# Substitutions in a minibinder against a YhcH/YjgK/YiaL family protein

The target was a YhcH/YjgK/YiaL family protein from Eubacteriales.

Target sequence: MILDTLNQAEKYFDLSPRIKMGLEYLQKTDFSQVKDGTYELDGRDVFVAVMSYNSKEKGRFEAHEQYIDIQYIIEGNGEIMGYAPVTELGEMTEAKTEKDIYFYDQAAEGIKLTVKKGMFAIFMPQDGHKPGCMLTVPEPIRKAVVKVRVK

Starting binder sequence: GFSKENIERALDRLEERAKKAGLEENFRKFREGWRENIEKAKDAELLAYDIAATAEYPFSGYFDDDILPEFQ

Predicted starting complex, target first:
């Protein structure tokens, strides 16, 4: 997994052309002019979901098999994203294959990442993550999630 | 089956549920954000999947696990 600020995104362009496309979109987009919703950058190979929600006390560890997540905090004070390699999450407890999401509800806490406004995290298929968790109290978050197809 | 008409009907029902849960404004902002995607979508099944997956972020616990079947 990668955690960095958006002004450092160019360091990761060589990971793949699709990751580069997603990171460049985040860099060049004025999100005050963008409504929440889904936007295709390259069909289903690279697309972005822009969303608004309240952070919560507890989340669920999850992973994806077909897509890489680039999760970018647009607005808010930030959130906690739990992190651990999928091999450390224990037993998969639920699979929603049609949505490309797999849950690990018995996982230990893992590492707590504090992801603030202007920061992004990249979660590869091997990266278990528990996003959306509150810092201290539930509060509004605006996030962009770039989905990048692995193959 | 999936169609834009069924999706709009499902969104009407979900909006009524959101009103009862005190989330009307949040749901209307979510729905307005999707307006252009719904109008331009060429694949209603894919549209329904994307709406259902995205709705988990703002509405987890209120539209729990049955939201995708609502779009059929």
């Amino acid at each position: 997994m990668i955690l960095d600020t958006l002004n450092q995104a160019e360091k990761y362009f060589d990971l793949s052309p699709r990751i580069k496309m997603g990171l460049e979109y985040l860099q060049k987009t004025d999100f005050s002019q963008v409504k929440d919703g889904t936007y295709e950058l390259d069909g289903r190979d690279v697309f972005v979901a822009v969303m608004s929600y309240n952070s919560k006390e507890k989340g669920r560890f999850e992973a994806h098999e077909q897509y890489i997540d680039i999760q970018y905090i647009i607005e808010g004070n930030g959130e906690i994203m739990g992190y651990a390699p999928v091999t450390e999450l224990g037993e998969m407890t639920e699979a929603k294959t049609e949505k490309d999401i797999y849950f690990y509800d018995q996982a230990a806490e893992g590492i707590k990442l504090t992801v603030k406004k202007g920061m992004f995290a990249i979660f590869m298929p091997q990266d278990g993550h528990k996003p959306g968790c509150m810092l201290t109290v539930p509060e509004p978050i605006r996030k962009a999630v770039v989905k990048v197809r692995v193959k | 089956g999936f169609s834009k008409e069924n999706i709009e009907r499902a969104l009407d029902r979900l909006e009524e549920r959101a009103k009862k849960a005190g989330l009307e404004e949040n749901f209307r902002k979510f729905r307005e954000g999707w307006r252009e995607n719904i109008e331009k979508a060429k694949d209603a099944e894919l549209l329904a999947y994307d709406i259902a997956a995205t709705a988990e972020y703002p509405f987890s616990g209120y539209f729990d696990d049955d939201i995708l079947p609502e779009f059929q």

All structures and outcomes described here are computational predictions, and none has been checked by experiment.

## 1. Trp34Phe

Trp34, in the binder's second helix, rested against the target's Thr38. With Phe in its place, the mutant came out level in the prediction, and the starting design remained the baseline. Phe34 kept the contact, while binder Asp66 gained one with target Lys96. The smaller ring apparently covered this patch adequately.

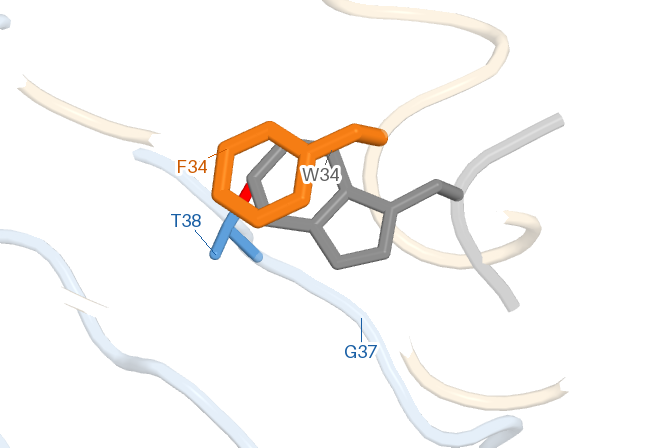
Trp34Phe beside target Gly37 and Thr38, with the old side chain in gray, the new one in orange and target residues in blue. The close-ups each come from a single predicted structure, whose polar contacts are dashed; the description keeps to bonds found in a majority of the models.

## 2. Pro58Asp

Pro58, in the binder's third helix, grazed the target's Ser52 and Tyr53. The Asp mutant was predicted to bind more weakly and was dropped. It could not be placed reliably on the target, perhaps because a charge was costly to accommodate beside these uncharged strand residues.

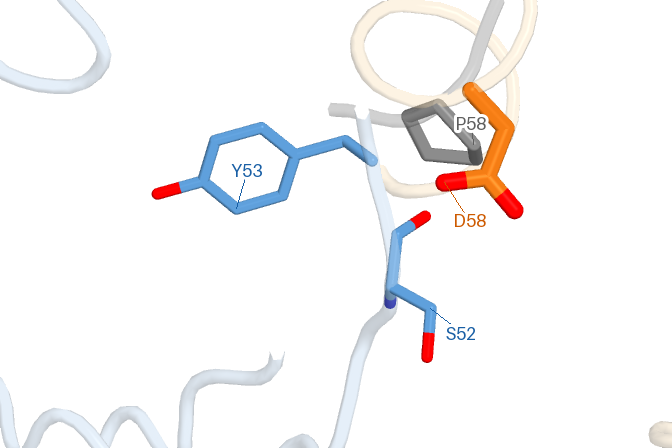
Pro58Asp with target Ser52 and Tyr53.

## 3. Tyr57Ser

Binder Tyr57, also in the third helix, lay against target Met51 and Tyr53. Substituting Ser put the mutant behind the baseline in the prediction. No dependable binding mode emerged, and the likely cause was loss of the ring that had covered both target side chains.

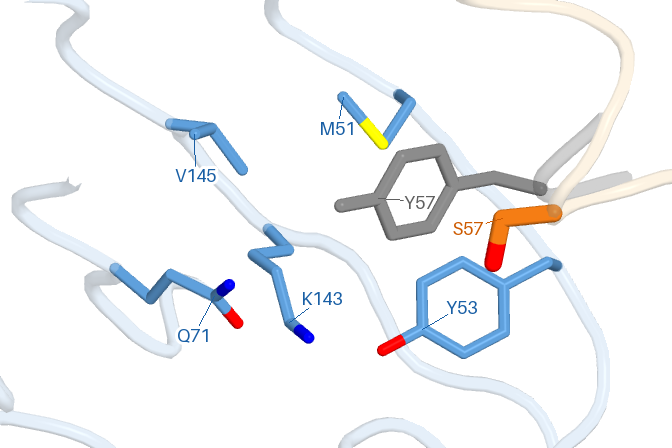
Tyr57Ser, laid onto the earlier design's pose, with target Met51, Tyr53, Gln71, Lys143 and Val145.

## 4. Asn26Gln, Trp34Phe, Leu46Gln and Pro58Ala

In the binder's second helix, Asn26 had no lasting target contact and Trp34 met Thr38. In the third, Leu46 leaned on target Arg44 and Pro58 skimmed Ser52 and Tyr53. This mutant was predicted to bind far more tightly, and all four substitutions entered the baseline.

Gln26 brushed target Asn54, Phe34 covered Gly37 as well as Thr38, and Gln46 and Ala58 kept their predecessors' partners. Binder Tyr57 gained a hydrogen bond to target Lys143, and binder Ser60 reached Lys56. Gln may have suited the charged arginine better than Leu, and Ala may have relieved a helix strained by proline, but this mutant could not apportion the credit.

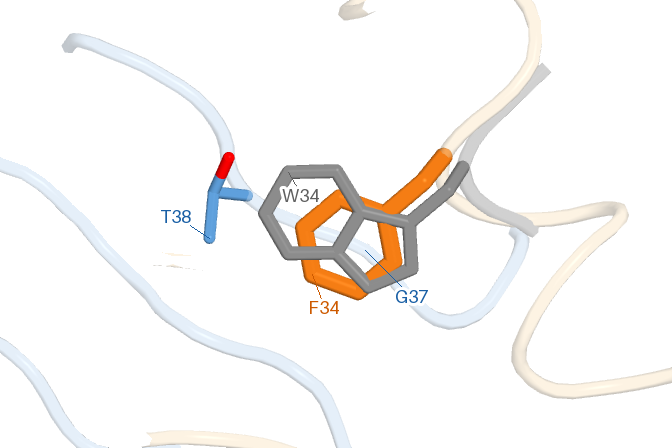
Trp34Phe, one of the four substitutions, with target Gly37 and Thr38.

## 5. Phe34Val, Gln46Phe, Tyr57Trp and Asp66Phe

Binder Phe34 covered target Gly37 and Thr38, and Gln46 lay along Arg44. Tyr57 touched target Met51, Tyr53 and Pro131 and hydrogen-bonded to Lys143, while the loop residue Asp66 formed a salt bridge with Lys99. Changing all four left the mutant far behind in the prediction, and none was kept. Its position on the target was uncertain. It had given up a ring, a hydroxyl, an amide and a charge, and any of these losses could have mattered.

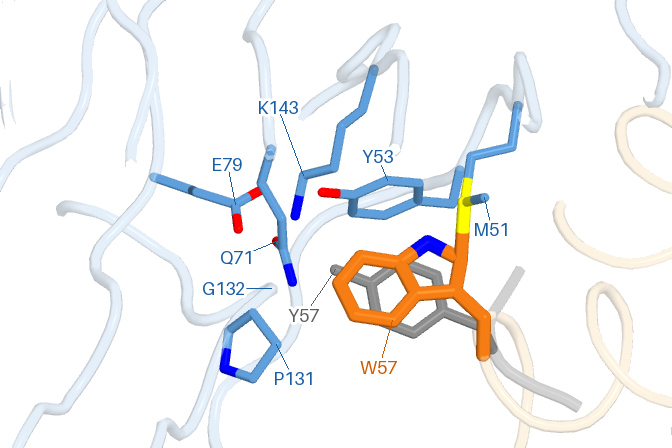
Tyr57Trp, one of the four substitutions, among target residues including Met51, Tyr53, Pro131 and Lys143.

## 6. Tyr57Arg

Arg replaced the binder tyrosine that contacted target Met51, Tyr53, Pro131 and Lys143. Predicted binding was weaker, so Tyr stayed. Arg57 retained only Met51 and added a salt bridge to target Glu62, while binder Glu32 lost its bridge to Lys35. The new ion pair seemingly could not repay the lost ring packing and hydrogen bond.

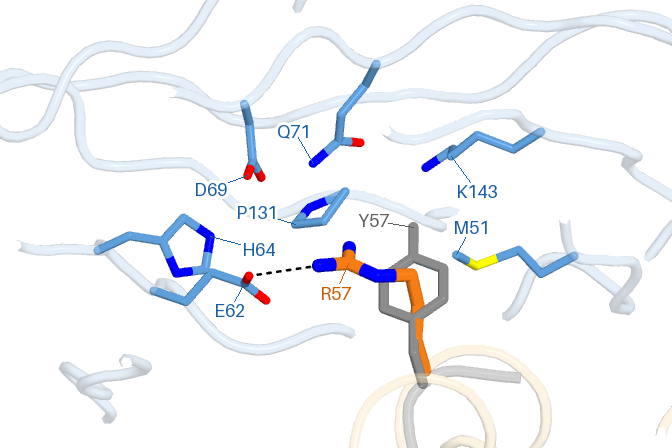
Tyr57Arg among target residues including Met51, Glu62, Pro131 and Lys143.

## 7. Ala58Trp

Binder Ala58 made only light contact with target Ser52 and Tyr53. The Trp mutant was predicted to bind far more weakly and was set aside. The model found no convincing placement for it, suggesting that there was too little room for an indole between helix and strand.

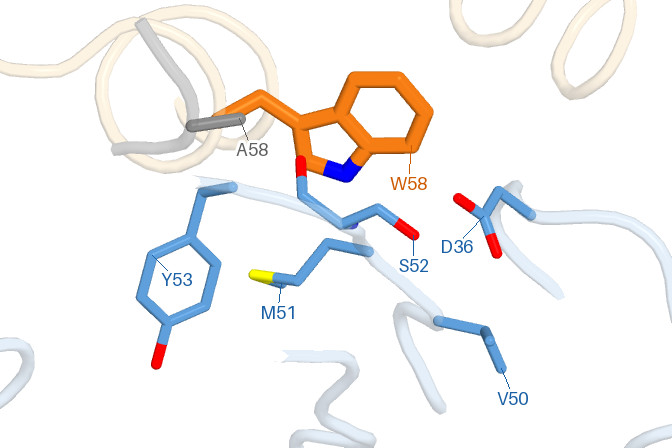
Ala58Trp with target Asp36, Val50, Met51, Ser52 and Tyr53.

## 8. Phe2Tyr

Phe2, in a loop at the binder's N terminus, had no persistent contact with the target. The Tyr mutant came out ahead in the prediction and became the baseline. Tyr2 formed no lasting contact either, so the interface offered no explanation for the gain.

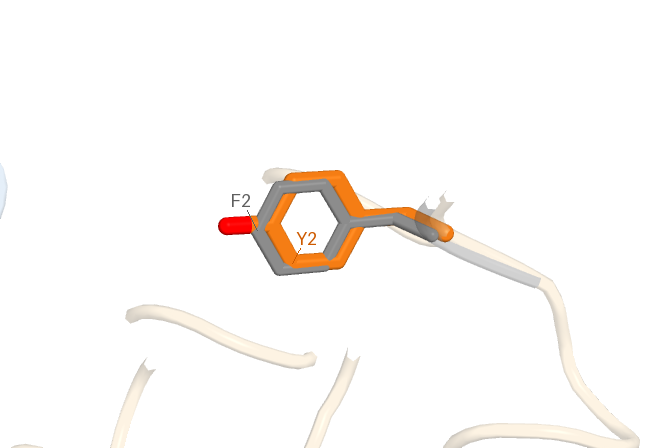
Phe2Tyr, with no target residue near enough to be drawn.

## 9. Tyr49Leu

Tyr49, in the binder's third helix, rested on Glu98 in a target helix. With Leu there, the mutant was predicted to bind more tightly, and the substitution was carried forward. Leu49 still met Glu98, although binder Leu68 no longer did. Leucine's preference for helices may have helped, but the contacts did not account for the result.

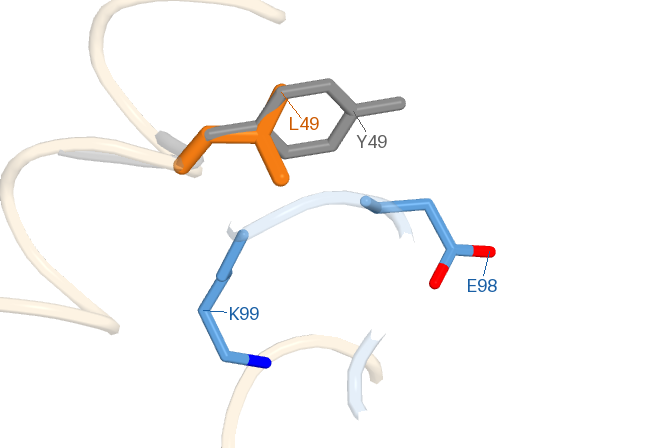
Tyr49Leu with target Glu98 and Lys99.

## 10. Gly33Ala, Gln46Glu, Thr54Asp and Glu56Asp

Gly33, in the binder's second helix, grazed target Asp36 and Gly37. In the third helix, Gln46 touched target Arg44, Thr54 touched Met51, and Glu56 formed salt bridges with Lys96 and Lys99. The combined mutant fell far behind in the prediction and was discarded. It had no trustworthy bound arrangement. A charge beside the methionine and a shorter reach toward the lysines were plausible causes, though neither was tested alone.

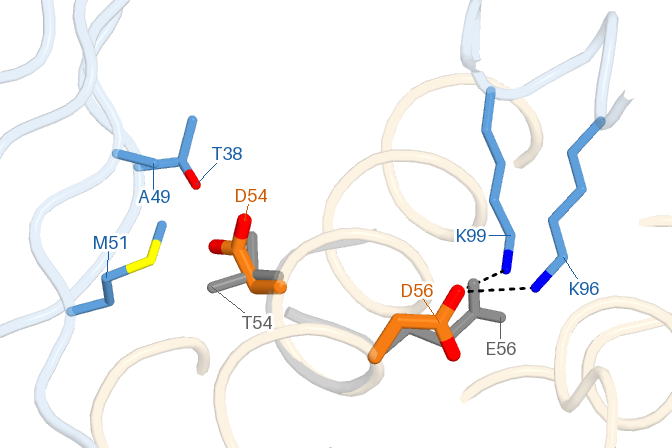
Glu56Asp and Thr54Asp with target Thr38, Ala49, Met51, Lys96 and Lys99.

## 11. Arg35Trp

Arg35, in the binder's second helix, sat close to the similarly charged target Lys35. Exchanging it for Trp gave far weaker predicted binding, and Arg was retained. The mutant could not be docked with confidence, despite removing an apparent repulsion. The contacts did not explain this, although Trp may have been too bulky or Arg may have supported the binder's own fold.

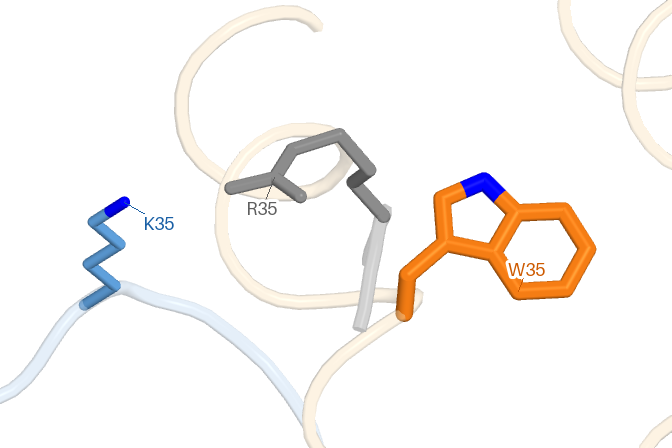
Arg35Trp with target Lys35.

## 12. Asp65Glu

The binder's loop residue Asp65 just brushed target Lys96. The Glu mutant was predicted to bind about as well as the baseline, which stayed unchanged. Glu65 made the same glancing contact, so side-chain length seemed to matter little at this edge of the interface.

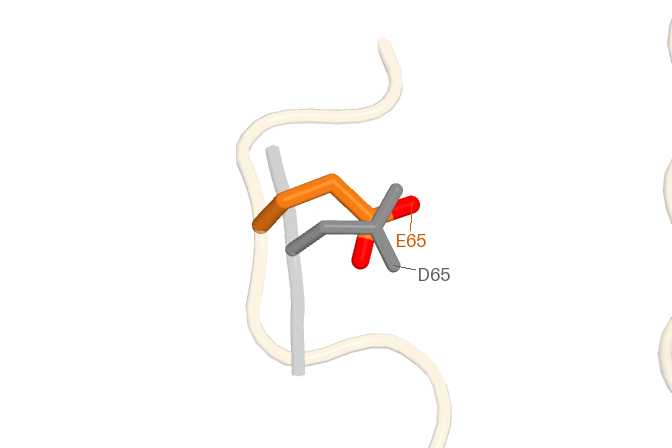
Asp65Glu, with no target residue close enough to appear.

## 13. Ala58Phe

Phe replaced the binder alanine that skimmed target Ser52 and Tyr53. This mutant came out far behind in the prediction and was not adopted. Phe58 pressed against target Met51 and Tyr53, while binder Tyr57 lost Tyr53 and touched Val145. Binder Phe34 also lost Gly37, and Asp50 lost Thr38. The added ring probably competed with Tyr57 and shifted the binder, consistent with the crowding inferred for Trp58.

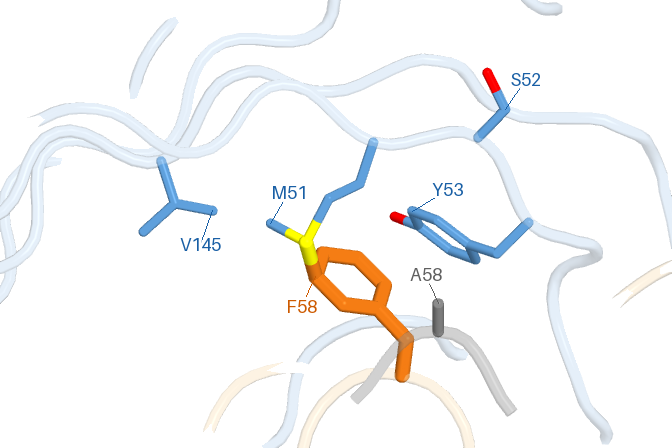
Ala58Phe with target Met51, Ser52, Tyr53 and Val145.

## 14. Gln46Leu

Binder Gln46, lying against target Arg44, was returned to the original Leu. The mutant was predicted to bind far more weakly, so Gln remained. Leu46 still touched Arg44, and binder Leu68 regained target Glu98. Since the partner at position 46 was unchanged, a polar amide probably suited the arginine's surroundings better than a hydrocarbon. This reversal suggested that Leu46Gln had contributed to the gain in mutant 4.

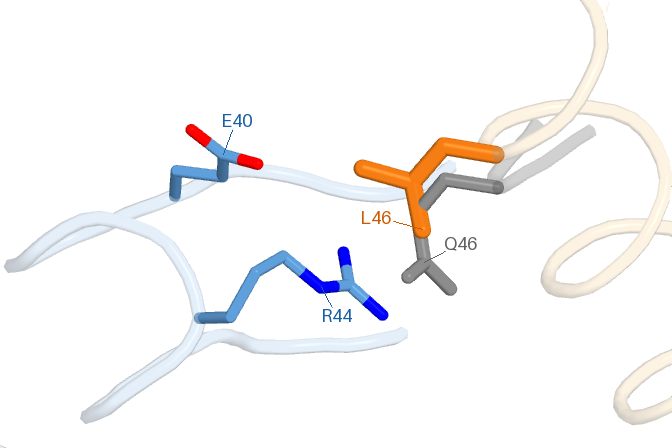
Gln46Leu with target Glu40 and Arg44.

## 15. Tyr57Glu

In this baseline, binder Tyr57 nestled against target Met51, Tyr53, Pro131 and Lys143, hydrogen-bonding to Gln71 and Lys143. The prediction placed the Glu mutant far behind, and it was dropped. Glu57 kept Met51 and formed a salt bridge with Lys143, and binder Leu68 touched Glu98. The other tyrosine contacts vanished, suggesting that a complementary charge could not substitute for the ring and its hydroxyl.

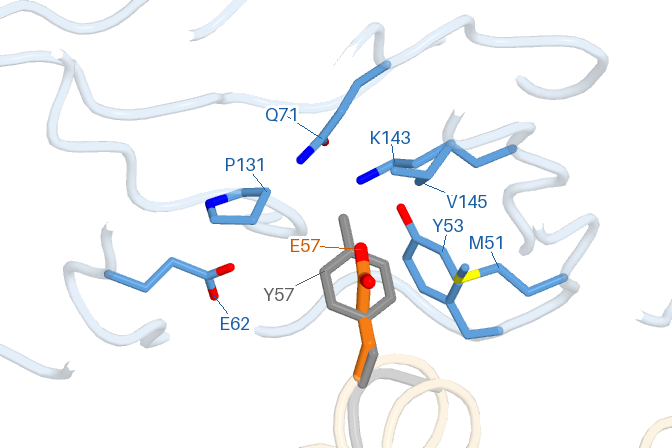
Tyr57Glu among target residues including Met51, Tyr53, Gln71, Pro131 and Lys143.

## 16. Asp50Glu

Asp50, in the binder's third helix, touched target Thr38 and formed a salt bridge with Arg44. Lengthening it to Glu made predicted binding far weaker, and Asp was kept. Glu50 preserved both interactions, added a hydrogen bond to Thr38 and lay against Arg44, but it also approached target Glu40. Repulsion between the carboxylates may have outweighed the added contacts.

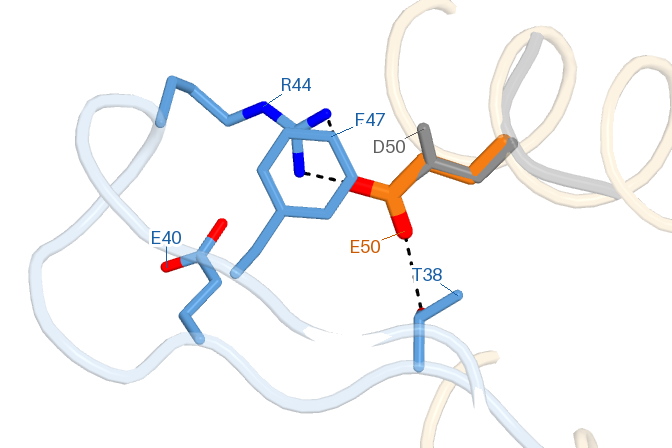
Asp50Glu with target Thr38, Glu40, Arg44 and Phe47.

## 17. Phe34His

Binder Phe34 lay across target Gly37 and Thr38. The His mutant came out behind in the prediction, leaving the baseline in place. His34 touched only Gly37, and binder Glu56 lost its packing against Lys96. The smaller, more polar ring apparently could not cover Thr38 as both Phe and Trp had.

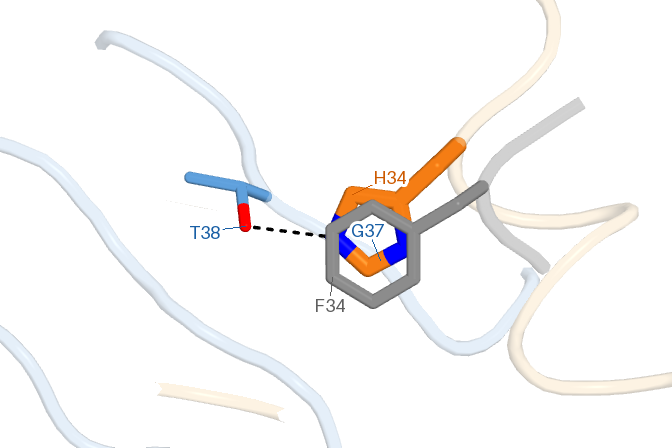
Phe34His with target Gly37 and Thr38.

## 18. Asp66Tyr

In the binder's loop, Asp66 paired with target Lys99. The Tyr mutant was predicted to bind far more weakly and was not retained. Tyr66 found no stable partner, while binder Leu49 lost target Glu98 and Ala53 lost Lys99. The salt bridge had probably helped hold this side of the binder against the target helix.

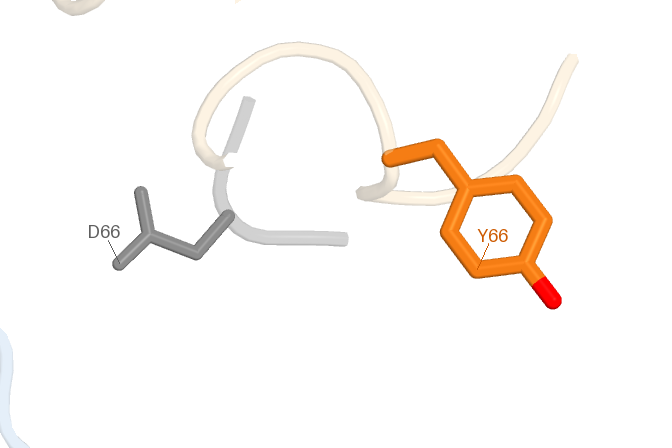
Asp66Tyr, with the old binder laid onto the new pose and no target residue close enough to be drawn.

## 19. Tyr57Arg

Arg was tried again at binder position 57, now alongside Tyr2 and Leu49, replacing the tyrosine that contacted target Met51, Tyr53, Gln71, Pro131 and Lys143. Predicted binding was weaker, and Tyr stayed. Arg57 touched Met51 and formed salt bridges with target Glu62 and Asp69, but came near the positive Lys147. Binder Leu68 gained Glu98, and Arg35 moved away from target Lys35. Even two ion pairs seemed a poor exchange for the tyrosine's fit.

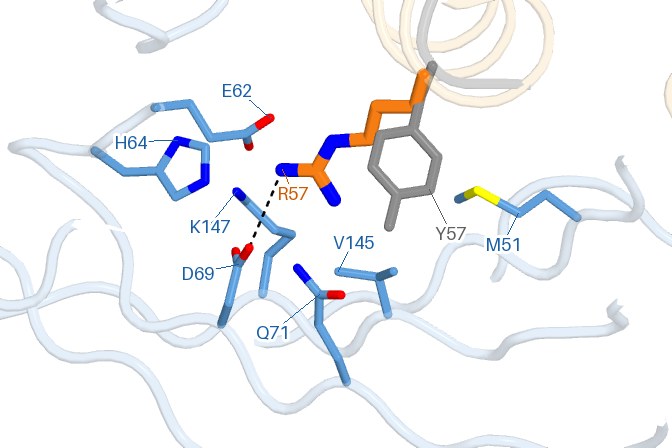
Tyr57Arg among target residues including Met51, Glu62, Asp69 and Lys147.

## The best design

Mutant 9 was the best overall and was predicted to bind far more tightly than the starting design, with a confidently modelled interface. It carried Phe2Tyr, Asn26Gln, Trp34Phe, Leu46Gln, Tyr49Leu and Pro58Ala.

Final binder sequence: GYSKENIERALDRLEERAKKAGLEEQFRKFREGFRENIEKAKDAEQLALDIAATAEYAFSGYFDDDILPEFQ

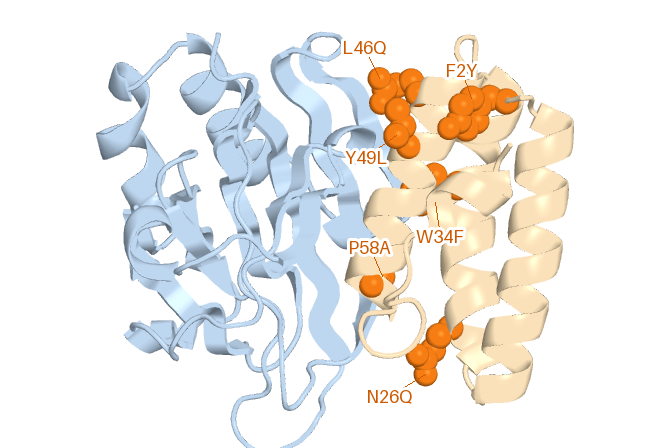
The whole final complex, with the target in pale blue, the binder in pale orange and side chains that differ from the start as orange spheres.

## What the target wants from a binder

The predictions favored Tyr at binder position 57, with its ring against target Met51, Tyr53 and Pro131 and hydrogen bonds to Gln71 and Lys143. They also favored a compact, uncharged neighbor such as Ala at 58, and Phe or Trp at 34 to cover target Thr38.

Around target Arg44, the preferred binder residues were the polar Gln46 and the short, acidic Asp50. At the target helix, the predictions favored Leu49 against Glu98 and Asp66 paired with Lys99. Binder Glu56 bridged Lys96 and Lys99, Thr54 met Met51 and Asn37 hydrogen-bonded to Thr38, although none of these three was varied alone. Tyr2 was favored for reasons the contacts did not reveal.

The predictions argued against Ser or a charged residue at binder position 57, Asp or a large ring at 58, His at 34, Trp at 35, Leu at 46, Tyr at 66, and the longer Glu at 50. New salt bridges or added contacts did not improve predicted binding when they displaced the tyrosine's packing or brought like charges together.